Client: A tryptophan sits in a strand of this site, among valines and threonines. The target is a bacterial DUF1579 domain-containing protein, and the design is an 82-residue minibinder.

Target: MKYLTILVLILLTSIAYSAEESIQTPPCSGEEYNQFDFWVGEWEVFNPEGQKVGENKVEKILGGCSVQENWVGESGNIGHSFNIYDRTTASWHQTWVDNSGTLLKLNGALSHRSMILQGVTKGPKGPVLNQITWTPKEDGTVKQLWEVSVNKGGTWVTVFDGTYKKKQIEGE

Starting binder: MSREGIEGFLKFLEDFADDVDDPEEKKRLRDFAADARELLDRMPLGDVTVDTLKKIFLRFAEKTHNPQAAALRFLAFLEKLQ

Structure prediction before any mutation:
């Protein structure tokens, strides 16, 4: 009787103690996963002449593990990208796809204040180095510069130069 | 810049536009190429630089669904200028 009562109390306390859930750190909670957060938002995008060239909805997805881009250009070009900090390489990756059938695969890292991603595509005369740079500005805008080189970064040609401005919400 | 260089650039714009399948994109690019020709025809040859052409190209690239393909053909043109 006495030992059975003690055993039952020990079992009950052990069960209650086991029912305490362990708090796990959420996946993708490291500071590295937030390095592209400055690009998250709903944006209107302008060229250097102040003309609107498109809109971009950039979302933090998959519980903070990824950043998804949803581009709609004024010219009718539409594209998406998925961006992730790849912990196996300690670097960022982007895959871009669009309605012209372009596939672009980029890797890189935050450098000072800018995210710099690079990838090689096949051109008619050999490899083409692509570089895209995102630079957050103190006024809350983001500059995006896409450049290409056919001589391994010796010289560059700009393909896209846009300034991201937060989209004004209708009725505000 | 030489007249041959400017004509090579304008031909690049026109040829890229002609290769586009989408009718609205093709018209937009052809209209841009026509405007670029009018602009460059009015400029003294000495005022047209490679930087001039790069700026015009960037506006052209904004008008296509495939700016990467446009950039590769522009780079091929720039190589021929050297």
């Amino acid at each position: 009787m006495k030992y059975l009562t003690i055993l039952v109390l020990i079992l009950l306390t052990s069960i209650a103690y086991s029912a305490e859930e362990s708090i796990q750190t959420p996946p993708c909670s490291g500071e590295e996963y937030n390095q592209f957060d400055f690009w998250v938002g709903e944006w209107e995008v302008f060229n250097p002449e102040g003309q609107k060239v498109g809109e971009n909805k950039v979302e933090k997805i998959l519980g903070g593990c990824s950043v998804q881009e949803n581009w709609v250009g004024e010219s009718g070009n539409i594209g998406h990208s998925f961006n992730i900090y790849d912990r196996t390489t300690a670097s960022w990756h982007q895959t871009w796809v669009d309605n012209s059938g372009t596939l672009l695969k980029l890797n890189g890292a935050l450098s000072h204040r800018s995210m710099i991603l690079q990838g090689v595509t096949k051109g008619p005369k050999g490899p083409v180095l692509n570089q895209i740079t995102w630079t957050p500005k103190e006024d809350g805008t983001v500059k995006q510069l896409w450049e290409v080189s056919v001589n391994k970064g010796g010289t560059w040609v700009t393909v896209f130069d846009g300034t991201y401005k937060k989209k004004q919400i209708e009725g505000e | 810049m030489s007249r041959e260089g400017i004509e090579g650039f304008l031909k690049f714009l026109e040829d890229f536009a002609d290769d586009v399948d989408d009718p609205e994109e093709k018209k937009r690019l052809r209209d841009f190429a026509a405007d670029a020709r009018e602009l460059l025809d009015r400029m003294p040859l000495g005022d047209v630089t490679v930087d001039t052409l790069k700026k015009i190209f960037l506006r052209f690239a904004e008008k296509t669904h495939n700016p990467q393909a446009a950039a590769l053909r522009f780079l091929a043109f720039l190589e021929k200028l050297q």

Consultant: That tryptophan is the target's W146. Every structure and binding outcome here is inferred by computation, not observed.

Client: What about F57L+A61D, in binder helix 3? F57 rests on target V157, and A61 grazes target V159.

Consultant: This mutant ranks far worse than the start, with no reliable placement. Shrinking the aromatic or putting charge beside a valine could be responsible; the swaps aren't separated.

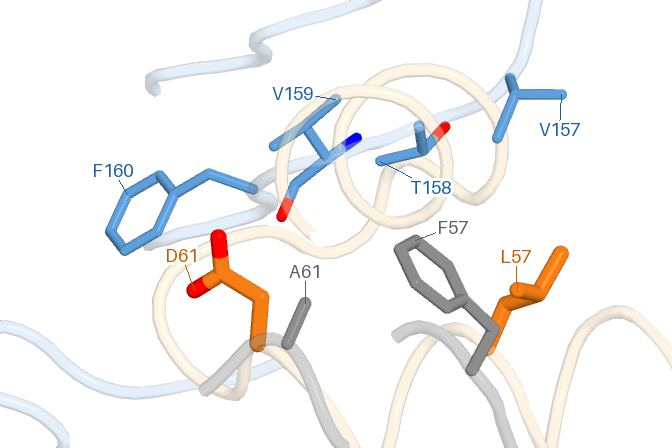
F57L+A61D overlaid on the earlier pose near target V157 to F160, with old side chains gray, new ones orange and target residues blue. Only one of the repeated predictions is pictured each time, with dashes for its possible hydrogen bonds; the discussion ignores those that don't recur across predictions.

Client: And H65I? This loop histidine lies against target G76 and N77 and hydrogen-bonds to target S75 and S100.

Consultant: It ranks better and becomes the current lead. I65 keeps the packing and bonds through its backbone to target N77, while binder T64 gains a backbone bond to target S75. The loop probably seats better.

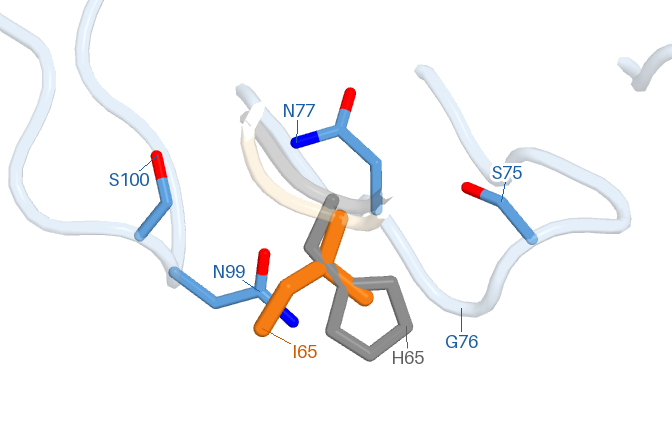
H65I beside target S75, G76, N77 and S100.

Client: R28N? In helix 2, R28 touches target S75 and hydrogen-bonds to its backbone.

Consultant: The ranking is about the same, so R28 stays. The shorter asparagine makes no lasting contact, suggesting that bond is dispensable.

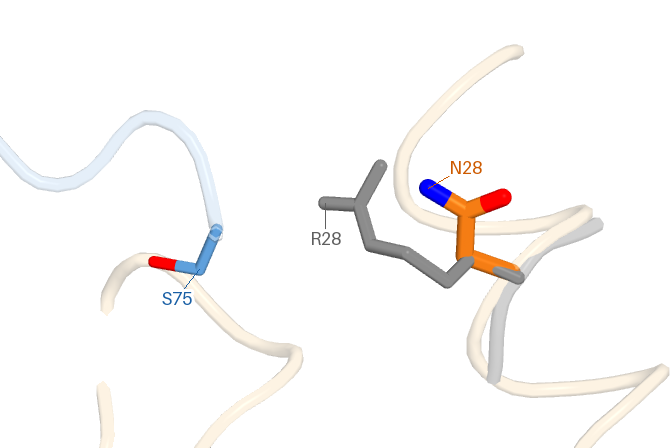
R28N near target S75.

Client: R59K+F74W? R59 contacts target N47 and E49, forming a salt bridge with the latter. F74, in helix 4, meets target V157.

Consultant: Together they rank far worse. K59 only rests against target E49. W74 still meets target V157, joined by binder L78, while binder L58 loses target F160. The larger ring may disturb the packing, but either swap could be responsible.

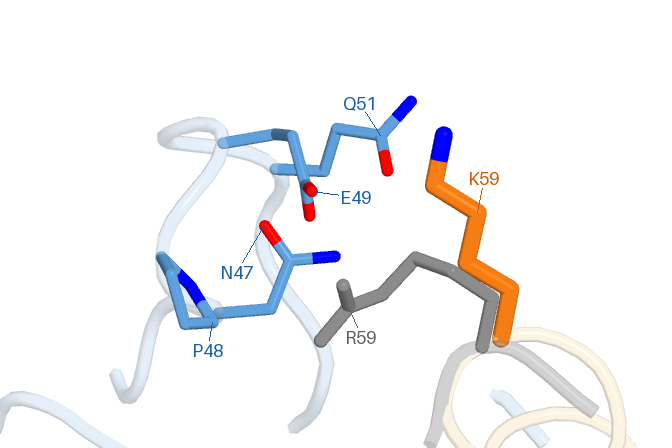
R59K near target N47, P48 and E49.

Client: L72N? This helix 4 leucine leans on target V128.

Consultant: It ranks far better, giving a new current lead. N72 and binder A76 meet target P124, binder L75 takes over target V128, and binder Q68 leaves target W146 and bonds to target T102. Helix 4 seems to settle differently against the proline's loop.

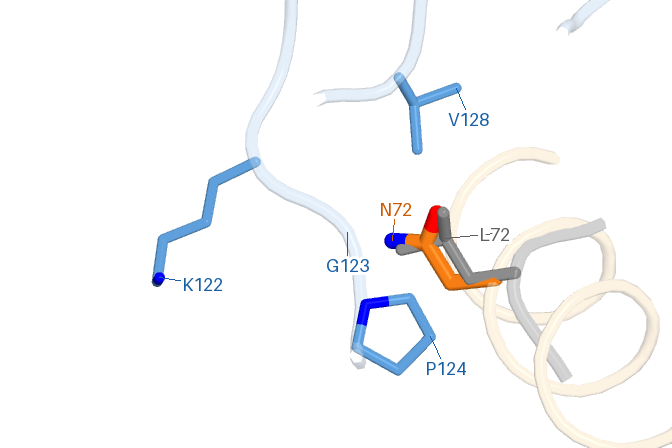
L72N near target P124 and V128.

Client: P67D? At the start of helix 4, P67 now sits against target W146.

Consultant: That mutant ranks far worse and finds no dependable binding position. Proline offers a rigid, nonpolar ring to the tryptophan, whereas aspartate would probably have to bury a charge.

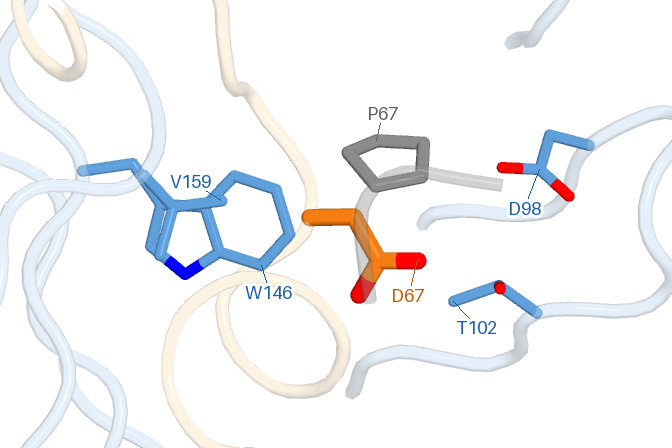
P67D overlaid on the earlier pose, near target W146 and V159.

Client: Next door, N66A? This loop asparagine touches target S100.

Consultant: It ranks far worse, with no convincing complex. Asparagine often caps a helix, so it may hold this turn in shape, though the contacts don't establish that.

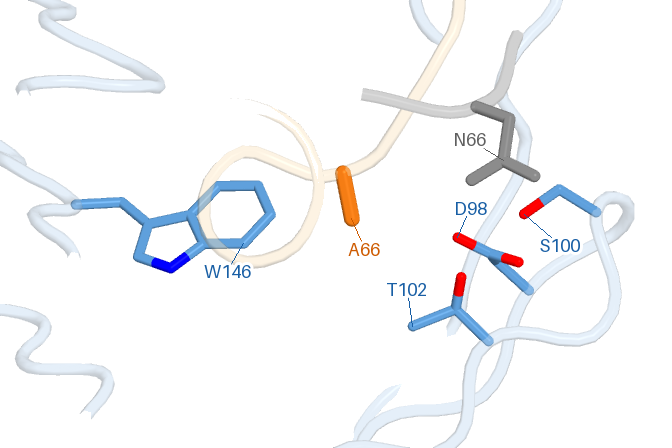
N66A overlaid on the earlier pose, near target D98, S100 and T102.

Client: N72S, where the asparagine meets target P124?

Consultant: Serine ranks far worse. It still touches the proline, but binder A76 loses that contact, binder L75 loses target V128, and binder Q68 returns to target T121 and W146. With leucine also poorer, asparagine's particular size and shape seem to matter.

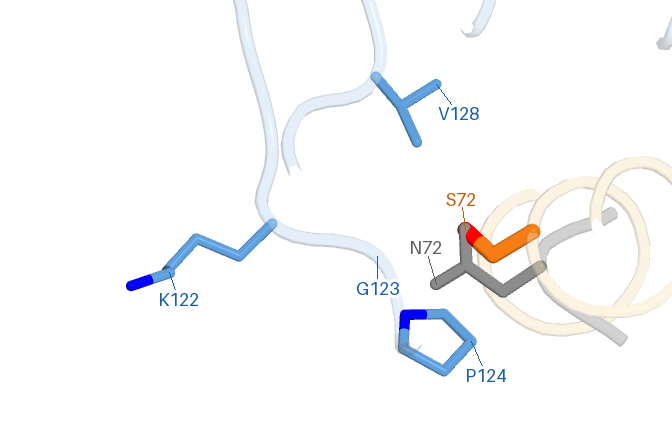
N72S near target P124 and V128.

Client: R59K alone? R59 touches target N47 and pairs with target E49.

Consultant: It ranks level with the current lead, which stays. K59 only brushes target E49, so the salt bridge looks optional. That casts suspicion on F74W in the earlier pair, although the lead has since changed.

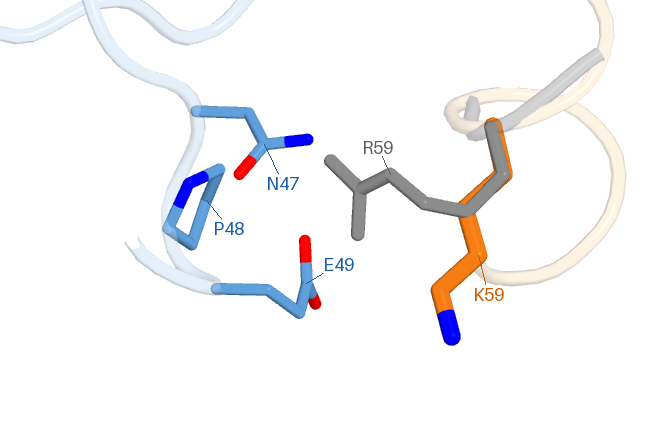
R59K beside target N47 and E49.

Client: K63I? This helix 3 lysine skims target S75.

Consultant: The ranking hardly moves, and K63 remains. Isoleucine also just skims the serine, probably too marginal a contact for its chemistry to count.

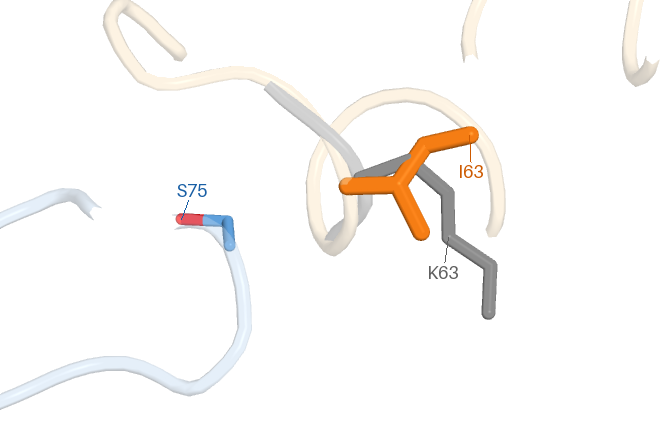
K63I near target S75.

Client: T64E? The backbone of this loop threonine bonds to target S75.

Consultant: Glutamate ranks far worse, and its placement is uncertain. A backbone bond could survive a swap, so the longer, charged side chain may instead upset the loop's shape.

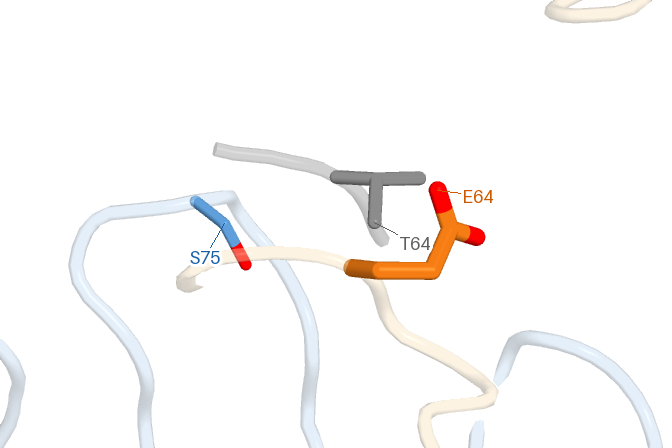
T64E overlaid on the earlier pose, near target S75.

Client: N66S, again replacing the asparagine against target S100?

Consultant: Like alanine, it ranks far worse and yields no trustworthy complex. Serine can cap helices too, so capping alone seems insufficient; the amide or its reach may be needed.

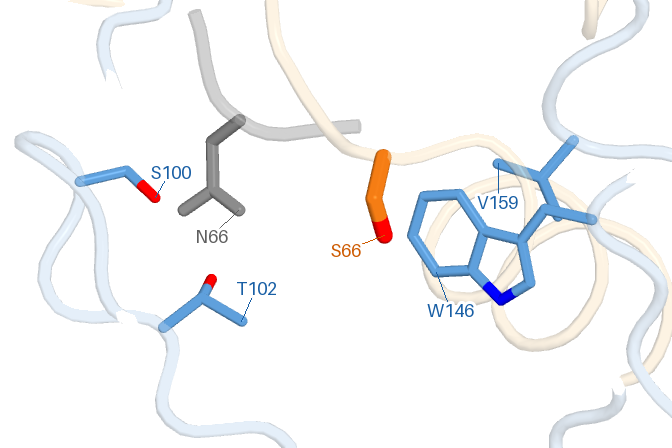
N66S overlaid on the earlier pose, near target S100 and T102.

Client: K63R, at that glancing contact with target S75?

Consultant: Arginine ranks no differently to speak of and isn't kept. It remains at the fringe, so this position appears tolerant of both charged and greasy side chains.

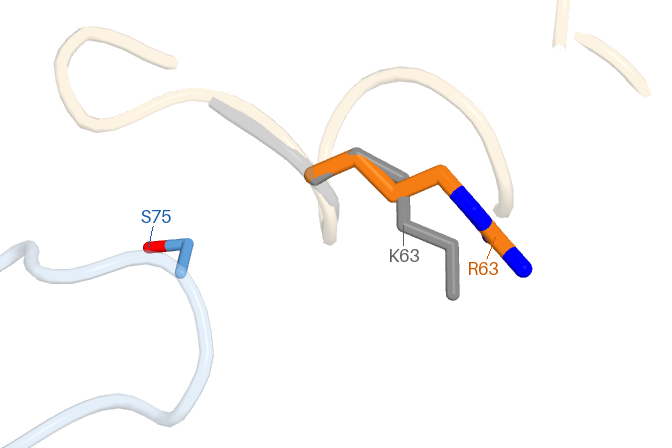
K63R near target S75.

Client: L58V+Q68L? In helix 3, L58 covers target T158, V159 and F160. In helix 4, Q68 hydrogen-bonds to target T102.

Consultant: The pair ranks better and is now the current lead. V58 keeps target T158 and V159, while L68 lies against target T121 and W146. Binder K54 bonds to the backbone of target W156, binder I65 reaches target S100, and binder R59 loses its salt bridge. Leucine plausibly suits the tryptophan's nonpolar face, but neither swap can be credited alone.

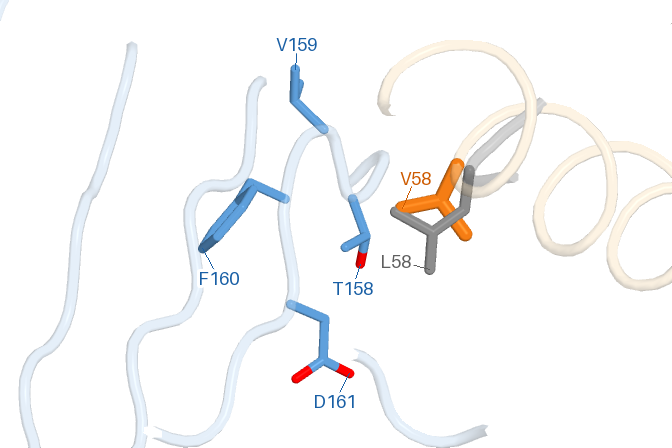
L58V beside target T158, V159 and F160.

Client: L75M? This helix 4 leucine nestles among target V128, V148, V150 and V157.

Consultant: It ranks about even, so leucine stays. Methionine keeps those valines and adds target S149, with small gains and losses elsewhere. The patch seems to accept either nonpolar chain.

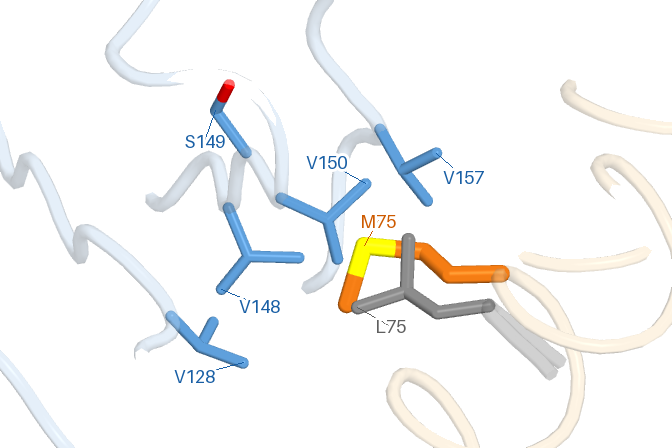
L75M among target V128, V148, V150 and V157.

Client: V58M+I65G? V58 touches target T158 and V159. I65 lies along target G76, N77 and S100, with its backbone bond to N77.

Consultant: This mutant ranks far worse. M58 keeps only target T158, and G65 makes just faint contacts, losing the bond. Glycine may leave the loop unsupported, though methionine could contribute.

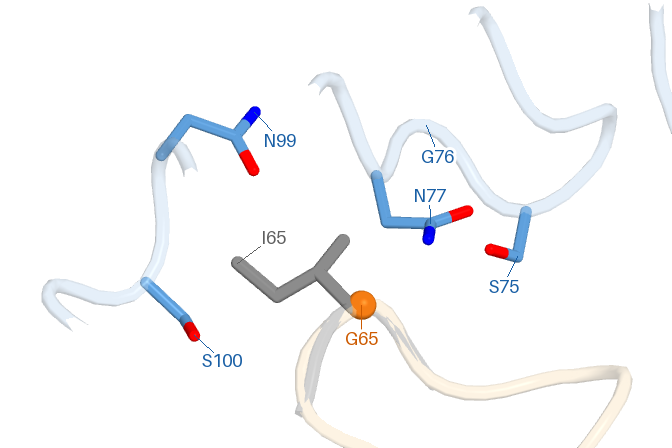
I65G near target G76, N77 and S100.

Client: I65R alone, against those same target residues?

Consultant: It ranks much like the current lead, so I65 remains. Arginine loses target S100 but keeps the packing against target G76 and N77 and the backbone bond. Histidine lacked that bond too, so it may matter more than a wholly nonpolar side chain.

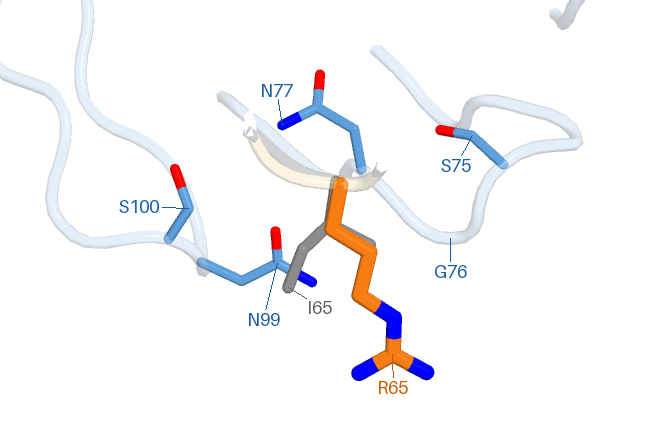
I65R near target G76, N77 and S100.

Client: V58W, over target T158 and V159?

Consultant: Tryptophan ranks worse. It keeps both contacts and extends to target N47, P48 and D161, while binder R59 regains its salt bridge. The added contacts don't explain the drop; the ring may be too bulky.

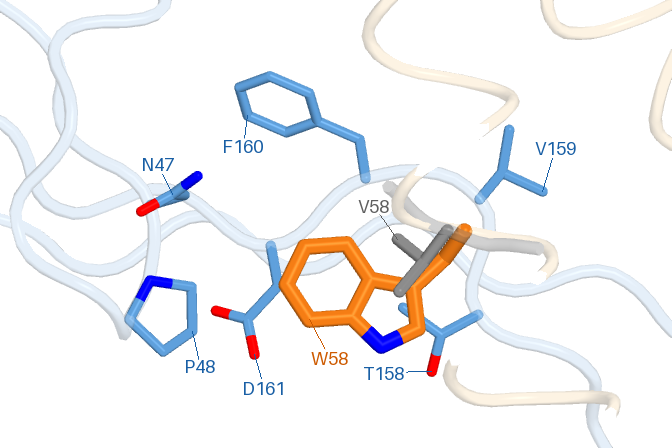
V58W near target N47, P48, T158, V159 and D161.

Client: Which design is best overall?

Consultant: The one carrying L58V+H65I+Q68L+L72N. It ranks far better than the start, with a confidently predicted interface.

Final binder: MSREGIEGFLKFLEDFADDVDDPEEKKRLRDFAADARELLDRMPLGDVTVDTLKKIFVRFAEKTINPLAAANRFLAFLEKLQ

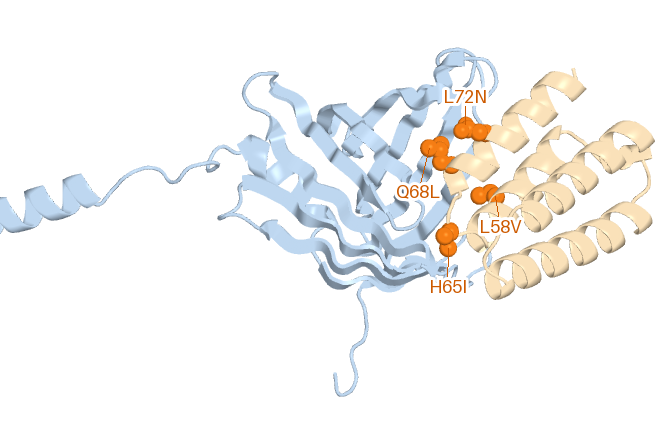
The final complex, with the target pale blue, the binder pale orange and changed side chains as orange spheres.

Client: What does this target want from a binder?

Consultant: The predictions favor nonpolar cover for its strands: binder P67 and L68 on target W146, leucine or methionine at binder 75 among the valines, and binder F57 and F74 on target V157. A compact residue at binder 58 suits target T158 and V159, though the evidence for 57, 68 and 74 comes only from paired swaps.

Against the target's loops, they favor asparagine at binder 72 by P124 and at binder 66 by S100. Binder T64, followed by isoleucine or arginine, supports backbone bonds to target S75 and N77. Binder 28, 59 and 63 tolerate the changes tried.

The predictions disfavor acids at binder 64 and 67, smaller replacements for either asparagine, and tryptophan at binder 58. Aspartate at binder 61, glycine at 65 and tryptophan at 74 are suspect, each seen only alongside another swap.